# Designing a minibinder for a Sulfolobaceae DUF5858 protein

The target is a DUF5858 domain-containing protein from Sulfolobaceae.

Target sequence: MSELEVSLRKMKSKGDKESVLQFLREIMKLIPPSDDFGISLSKKGVHEYVLDRNGVVVISLSEDEFLPFFSANHKRIELDKIPDDVLRDIKVNWKNILDQLRDYALEYSKLDKKYLKVADEINGVLFENL

Starting binder: SNMTPEELAAKAEALVKKIEALHERAKEKAKIKGEEFSIKASELYRVFQVILRAYEEKKAKVKTEEELKRLLEGHIKRLEGLIKNYEALLAE

Structure prediction before any mutation:
Amino acid sequence: MSELEVSLRKMKSKGDKESVLQFLREIMKLIPPSDDFGISLSKKGVHEYVLDRNGVVVISLSEDEFLPFFSANHKRIELDKIPDDVLRDIKVNWKNILDQLRDYALEYSKLDKKYLKVADEINGVLFENL
Amino acid sequence: SNMTPEELAAKAEALVKKIEALHERAKEKAKIKGEEFSIKASELYRVFQVILRAYEEKKAKVKTEEELKRLLEGHIKRLEGLIKNYEALLAE
């Protein structure tokens, strides 16, 4: 059983903060060395939480007409600062998170064929945990 | 703005292409500048991806021409702000 699958099963059974963070750490290990890839974890109001190979970035889109502009801001946060309602979304959306990673691993395999094995690992985890 | 929705959409598309070009320049410069610069460029690209997704999600819910124009105007302002951020990064 892969470390990814172990972490998924622990998150599904325990569901505590540390088990969710460990699931994210196992995903980060599998992200190809590309700066163009990010996984949307959760959207809460104006904030979107995105996982990339360097951790979590919070992106905030303002639509307040009283600001001098419609703006977009970003901030990288420590994994332990992820809000509880976002942790809940990660637990609910784990299939979609793994689908995004698998699809990118397949695309990246055109550059580095070892990522075919990563995509196959993710497909195995998706199949075994439906 | 007195621009038509079609004119606004064309402007937005041009700004998107400009950001794509700026990002390619940032990736090339990252080869010289190193990891800190590369992370900054990747974070701007995350902002780009979220802006595009938010636009598409809202566009699907638009019912009137007035709503579409307001959406496009806000989208353009976000894209223009991001361009300034890319230009500032490339000036480092």

Every structure and binding outcome described here is a computed prediction rather than a measurement.

## Round 1

What does Ile39→Gly, which removes a side chain from the binder's second helix, do to binding?

Result: Predicted binding is weaker, so the starting design stays. Isoleucine rests against target Asn54, whereas glycine makes no lasting contact. Glycine's flexibility may also destabilize the helix.

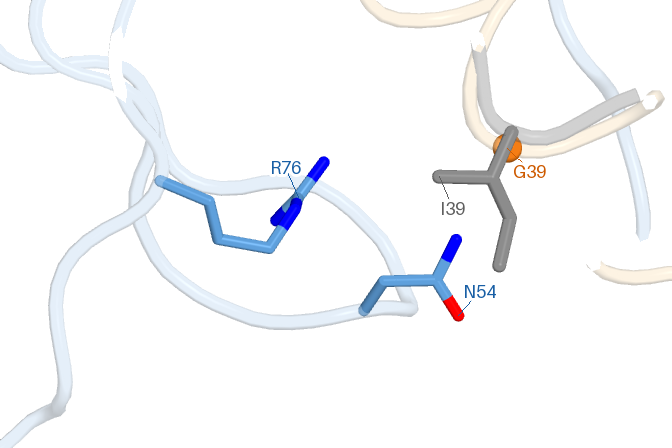
Ile39→Gly, with the old side chain gray, the new residue orange, and target Asn54 and Arg76 blue. Dashes in these pictures mark polar contacts in a single prediction; the text goes by what most predictions agree on, which may be fewer bonds.

## Round 2

How does an aromatic ring fare further along that helix, with Val50→Phe?

Result: The calculation strongly disfavors it. The binder's valine sits against target Glu48, Ile59 and Leu61. Phenylalanine keeps these and reaches Lys43, Val46 and His47, but binder Glu43 and Gln49 lose contacts elsewhere. The ring may push the helix out of position.

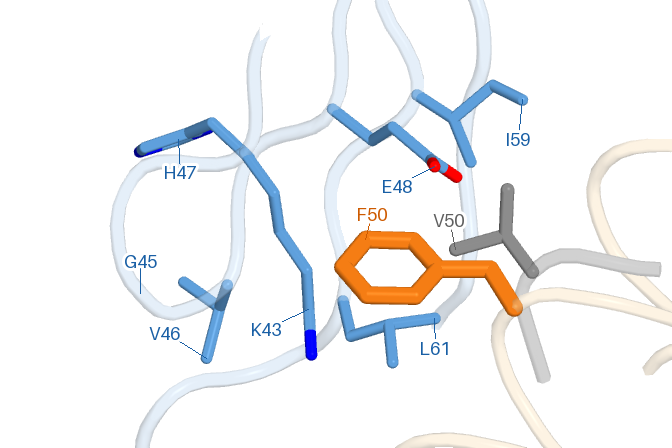
Val50→Phe among target Lys43, Glu48, Ile59 and Leu61.

## Round 3

What about Ile39→Leu + Val50→Tyr, both in helix 2?

Result: Predicted binding is far weaker. The binder cannot be placed reliably, leaving no new contacts to interpret. A bulky ring at position 50 is again the suspect, though the leucine may contribute.

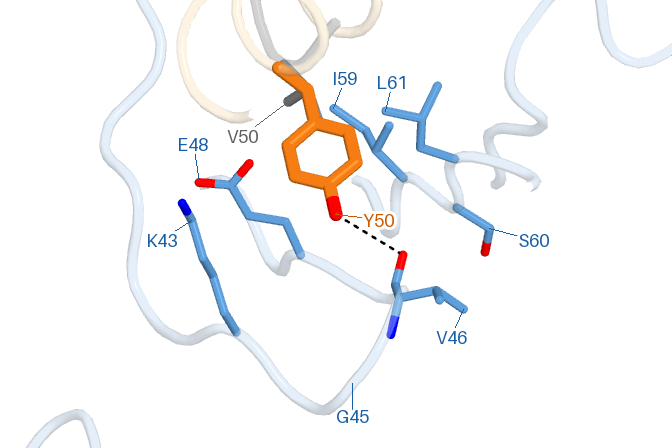
Val50→Tyr with target Glu48, Ile59 and Leu61.

## Round 4

What follows from Leu44→Val + Val50→Leu, which keeps both helix 2 positions aliphatic?

Result: The pair is heavily disfavored by the calculation, and no dependable binding arrangement emerges. Binder Leu44 only grazes target His74 beforehand, so the likelier cause is that leucine fits poorly where valine meets target Ile59 and Leu61.

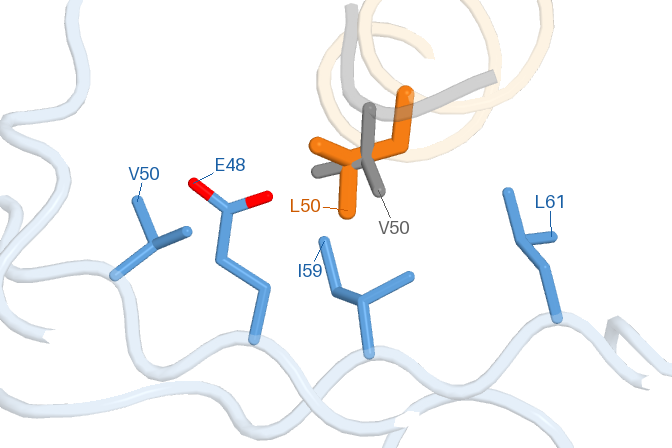
Binder Val50→Leu with the target's Glu48, Val50, Ile59 and Leu61.

## Round 5

Does a negative charge on helix 2, from Gln49→Glu, make a difference?

Result: Predicted binding is about the same, and glutamine stays. Its hydrogen bond to the backbone of target Asp36 gives way to a glancing contact, and binder Arg78 comes off target Phe70. That hydrogen bond appears dispensable.

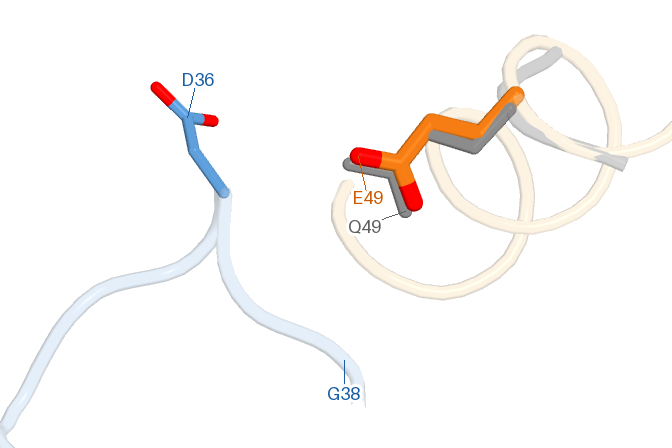
Gln49→Glu near target Asp36 and Gly38.

## Round 6

Turning to the binder's third helix, what does Lys77→Tyr do?

Result: The calculation has no real preference, so lysine remains. Both residues lie against target Phe70, suggesting that lysine's hydrocarbon stem serves as well as a ring here.

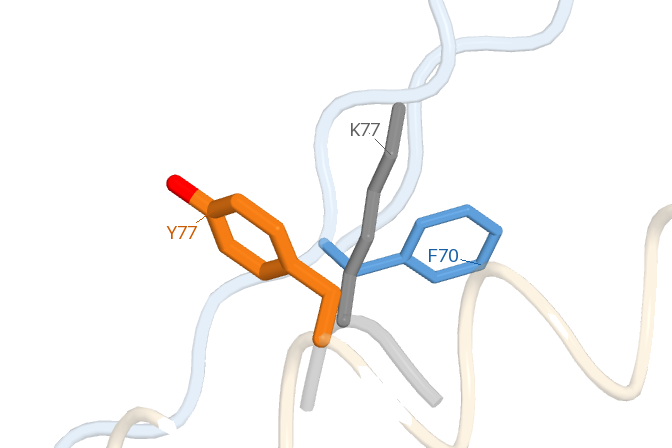
Lys77→Tyr beside target Phe70.

## Round 7

And what of a tyrosine one position along, Arg78→Tyr?

Result: Predicted binding is stronger, making this the best design so far. Like arginine, tyrosine contacts target Leu61 and Phe70 and hydrogen-bonds to the backbone of Ser62, but it also reaches Ser71. A rigid, uncharged ring probably suits this largely nonpolar patch better than a flexible, charged chain.

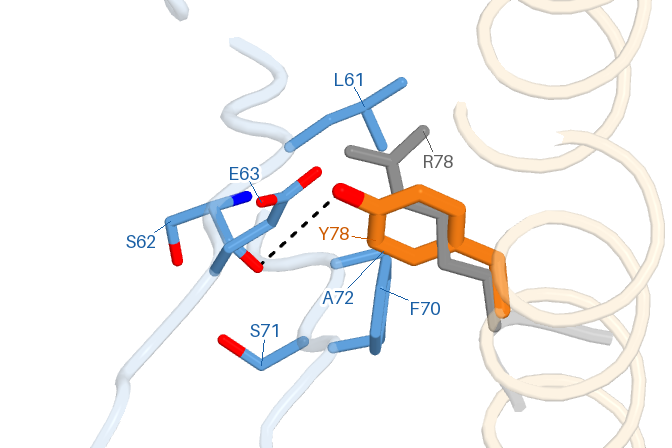
Arg78→Tyr among target Leu61, Ser62, Phe70 and Ser71.

## Round 8

With Tyr78 carried forward, what happens when Lys27→Glu reverses a charge on helix 1?

Result: Predicted binding hardly moves, and the mutation is not kept. A salt bridge to target Asp36 is replaced by a negative charge near Asp35 and Asp36, and binder His23 and Ser38 lose their hydrogen bonds to that loop. The contacts do not explain why this costs so little.

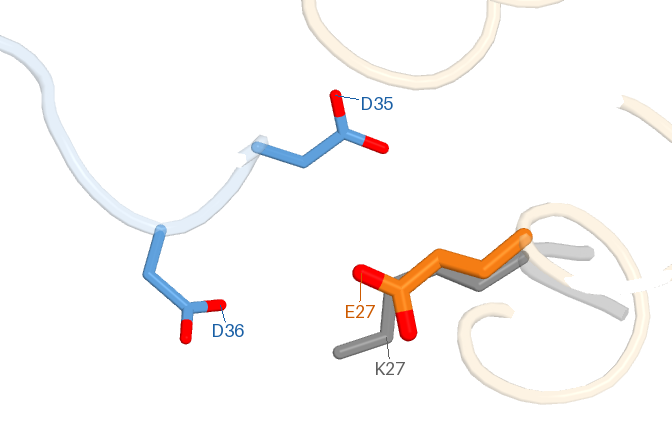
Lys27→Glu near target Asp35 and Asp36.

## Round 9

How does trading charge for a nonpolar side chain on helix 2, Arg53→Ile, turn out?

Result: It is disfavored by the calculation. Arginine forms a salt bridge with target Glu48, while isoleucine merely brushes target Lys43. Binder Lys27 also loses its packing against target Asp36. The bridge to Glu48 seems worth preserving.

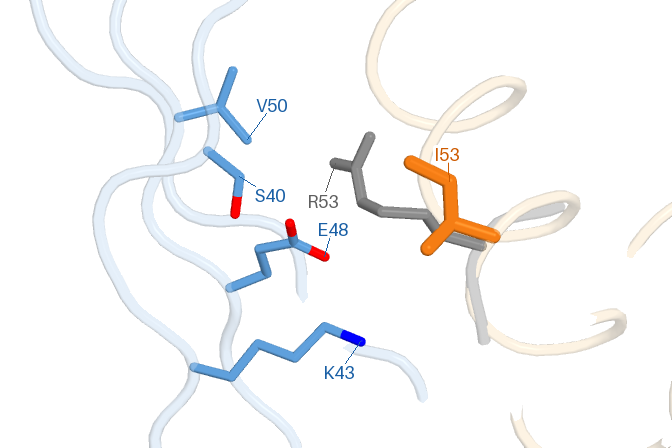
Arg53→Ile near target Lys43 and Glu48.

## Round 10

What does one extra methyl group on helix 2, Ser38→Thr, bring?

Result: The calculation rates the two designs alike, and serine stays. Serine hydrogen-bonds to target Asp35, which threonine only skims despite its own hydroxyl. That bond probably contributes little, perhaps because water can replace it.

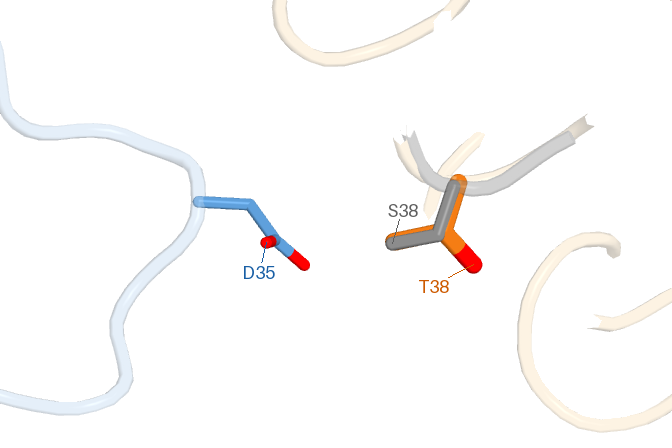
Ser38→Thr beside target Asp35.

## Round 11

Back on helix 3, what is the effect of Tyr78→Thr?

Result: Predicted binding weakens, so tyrosine is retained. Threonine touches target Phe70 and hydrogen-bonds to its backbone, but gives up Leu61, Ser62 and Ser71. Binder Ala54 and Lys58 gain contact with Phe70, apparently without making up for the ring's reach.

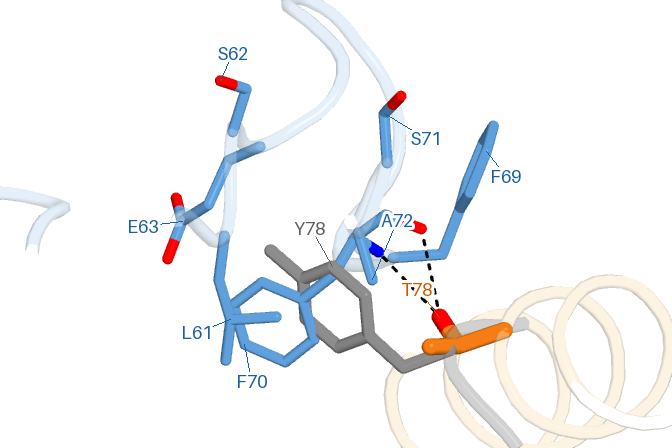
Tyr78→Thr among target Leu61, Ser62, Phe70 and Ser71.

## Round 12

What if helix 2 loses one hydroxyl and gains another, through Ser38→Ala + Val47→Thr?

Result: The calculation favors the pair, and both join the best design so far. Alanine gives up the hydrogen bond to target Asp35. Threonine keeps valine's contact with target Ile59 but not His74, while binder Ile51 settles against target Ala72. The helix may seat better, but neither mutation alone can be credited.

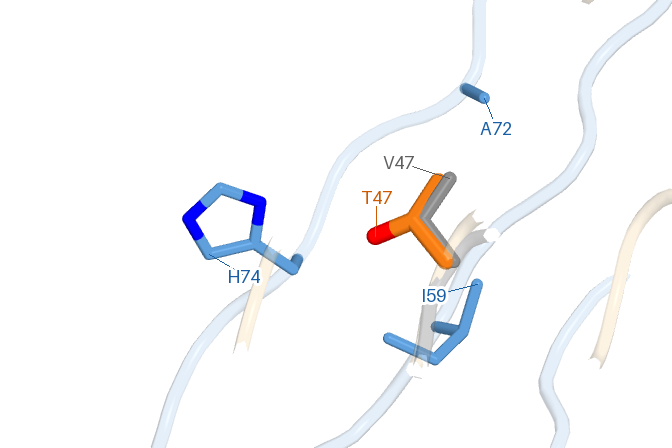
Val47→Thr with target Ile59, Ala72 and His74.

## Round 13

What comes of Thr47→Val + Gln49→Lys, restoring the valine and adding a positive charge nearby?

Result: Predicted binding is much weaker, and both are discarded. Valine regains target His74, while lysine loses glutamine's backbone hydrogen bond to target Asp36. Binder His23 and Lys27 also lose their bonds to Asp36, and binder Arg53 approaches the like-charged target Lys43. Similar losses at Asp36 are tolerated separately in rounds 5 and 8, so a wider shift may be responsible.

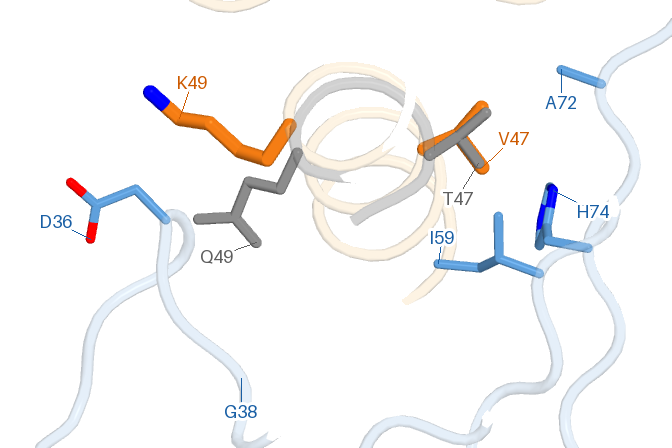
Thr47→Val + Gln49→Lys with target Asp36, Ile59 and His74.

## Round 14

How does Lys27→Asn + Glu43→Met, removing a charge from each of the first two helices, fare?

Result: The calculation disfavors it by a wide margin. The salt bridges to target Asp36 and Arg76 vanish, although methionine lies against target Val57, His74 and Arg76. Binder Ile39 and Ile51 lose their packing too. Since position 27 tolerates charge reversal, Glu43→Met is the likelier cause, though it is not tested alone.

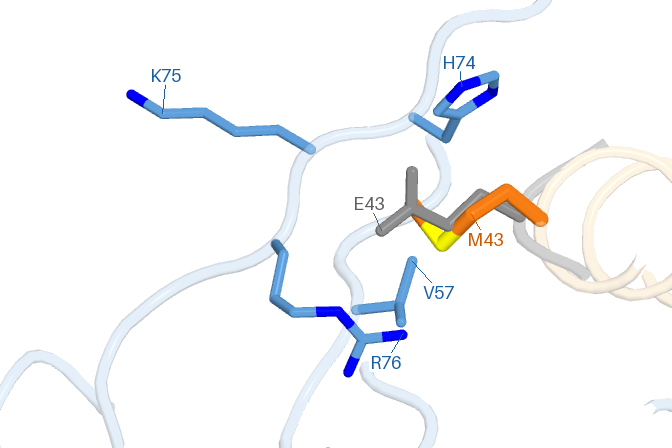
Glu43→Met near target Val57, His74 and Arg76.

## Round 15

What does Arg46→His do in the middle of helix 2?

Result: Predicted binding strengthens, and His46 enters the best design so far. Arginine forms a salt bridge with target Asp52 and hydrogen-bonds to the backbone of Asp35 and Phe37. Histidine lets go of that loop, hydrogen-bonds to Asp52 and nestles against the target's Val50 and Val57. A compact, mostly neutral ring may be easier to bury beside these valines.

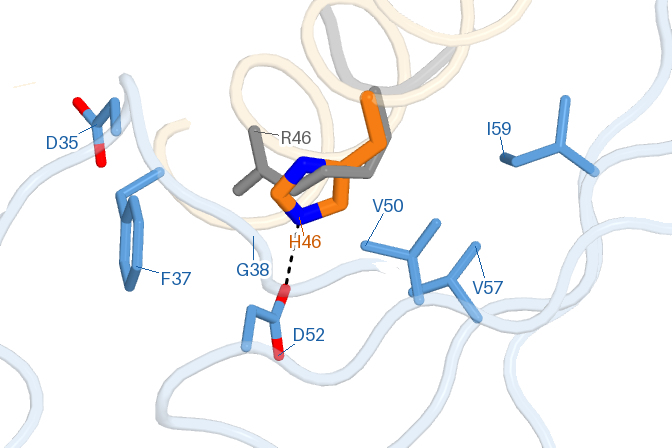
Arg46→His among target Phe37, Val50, Asp52 and Val57.

## Round 16

What about Ile39→Leu + Lys58→Ile, at opposite ends of helix 2?

Result: This pair is disfavored by the calculation and set aside. Leucine preserves the contact with target Asn54, but Ile58 finds no stable partner in place of lysine's salt bridge to target Glu63. That lost bridge is the more plausible cause.

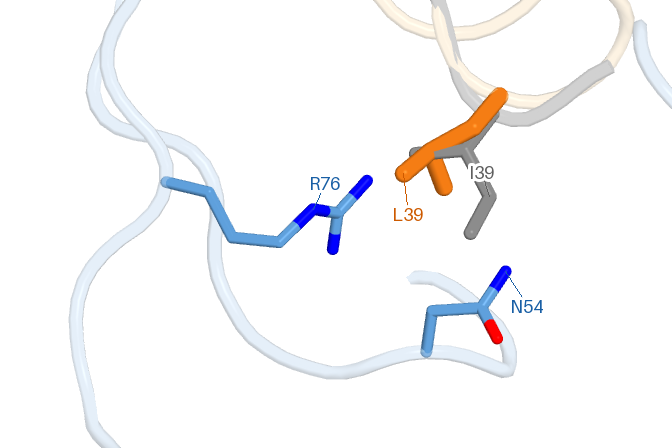
Ile39→Leu near target Asn54 and Arg76.

## Round 17

How does helix 1 respond to His23→Glu?

Result: Predicted binding is essentially unchanged, and histidine stays. It touches target Asp35 and hydrogen-bonds to Asp36, whereas glutamate holds neither. Compensation may come from binder Tyr45 bonding to the Asp36 backbone and binder His46 reaching target Ile59.

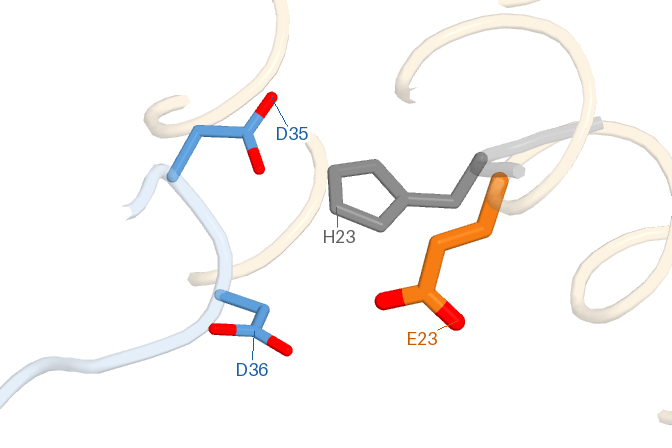
His23→Glu near target Asp35 and Asp36.

## Round 18

What happens when the positions from round 14 instead receive Lys27→Arg + Glu43→Asn?

Result: The pair is neither favored nor disfavored by the calculation, and is not adopted. Arginine maintains the salt bridge to target Asp36. Asparagine still touches target His74 and replaces the bridge to Arg76 with a hydrogen bond, while binder Ile39 and Ser42 also engage Arg76. Neutral polar partners may therefore satisfy that arginine.

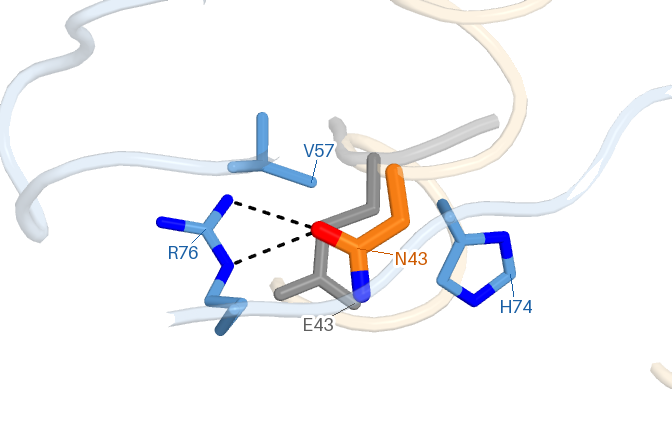
Glu43→Asn near target Val57, His74 and Arg76.

## Round 19

How does an aliphatic side chain compare with the ring on helix 3, in Tyr78→Leu?

Result: Predicted binding holds level, and tyrosine stays. Leucine loses target Leu61 and the Ser62 hydrogen bond, but keeps Phe70 and Ser71 and adds Ala72. Taken with arginine and threonine, this suggests that nonpolar bulk matters more here than hydrogen bonding.

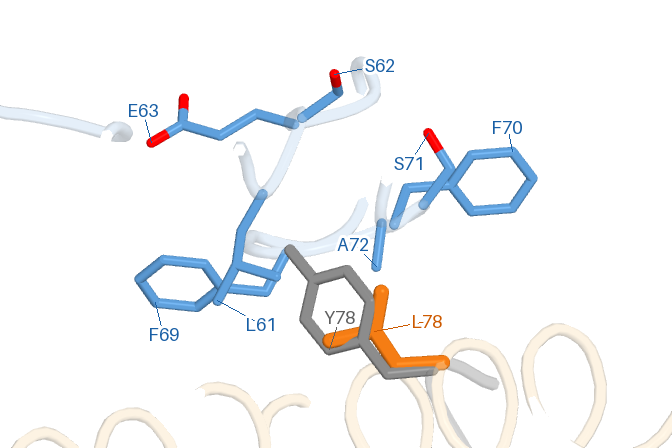
Tyr78→Leu among target Leu61, Phe70, Ser71 and Ala72.

## What the predictions favor

The best design overall comes from round 15 and carries Ser38→Ala + Arg46→His + Val47→Thr + Arg78→Tyr. Its predicted binding is far stronger than the starting binder's, and its interface is modelled with confidence.

Final binder: SNMTPEELAAKAEALVKKIEALHERAKEKAKIKGEEFAIKASELYHTFQVILRAYEEKKAKVKTEEELKRLLEGHIKYLEGLIKNYEALLAE

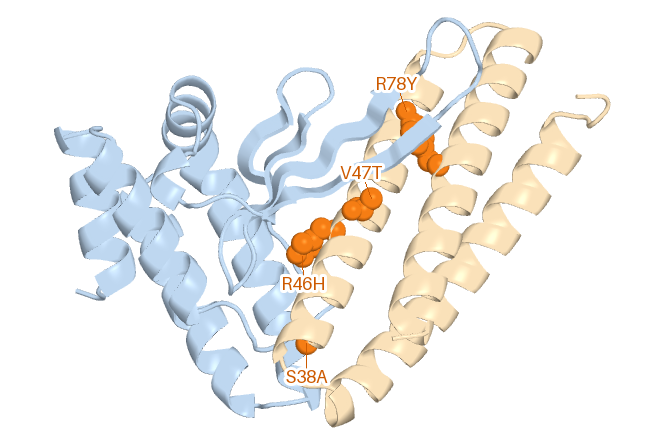
The final complex, with the target pale blue, the binder pale orange and the mutated side chains as orange spheres.

The predictions favor a binder whose second helix fits closely against the target's strands. Binder position 50 suits a small valine against target Ile59 and Leu61, and position 46 prefers histidine to arginine beside target Asp52 and Val57. On helix 3, position 78 favors a sizeable hydrophobic residue, tyrosine or leucine, against target Phe70. Binder Ala38 and Thr47 are favored as a pair.

Around this core, the calculation favors keeping binder Ile39 against target Asn54, Arg53 paired with target Glu48, and probably Lys58 with target Glu63 and a polar residue at 43 facing target Arg76. Individual bonds to the target's Asp35–Asp36 loop appear more forgiving.

The changes to avoid, by these predictions, are glycine at binder position 39, isoleucine at 53, threonine at 78 and the combination Thr47→Val + Gln49→Lys. Most consistently, every design with a larger side chain at binder position 50 has far weaker predicted binding.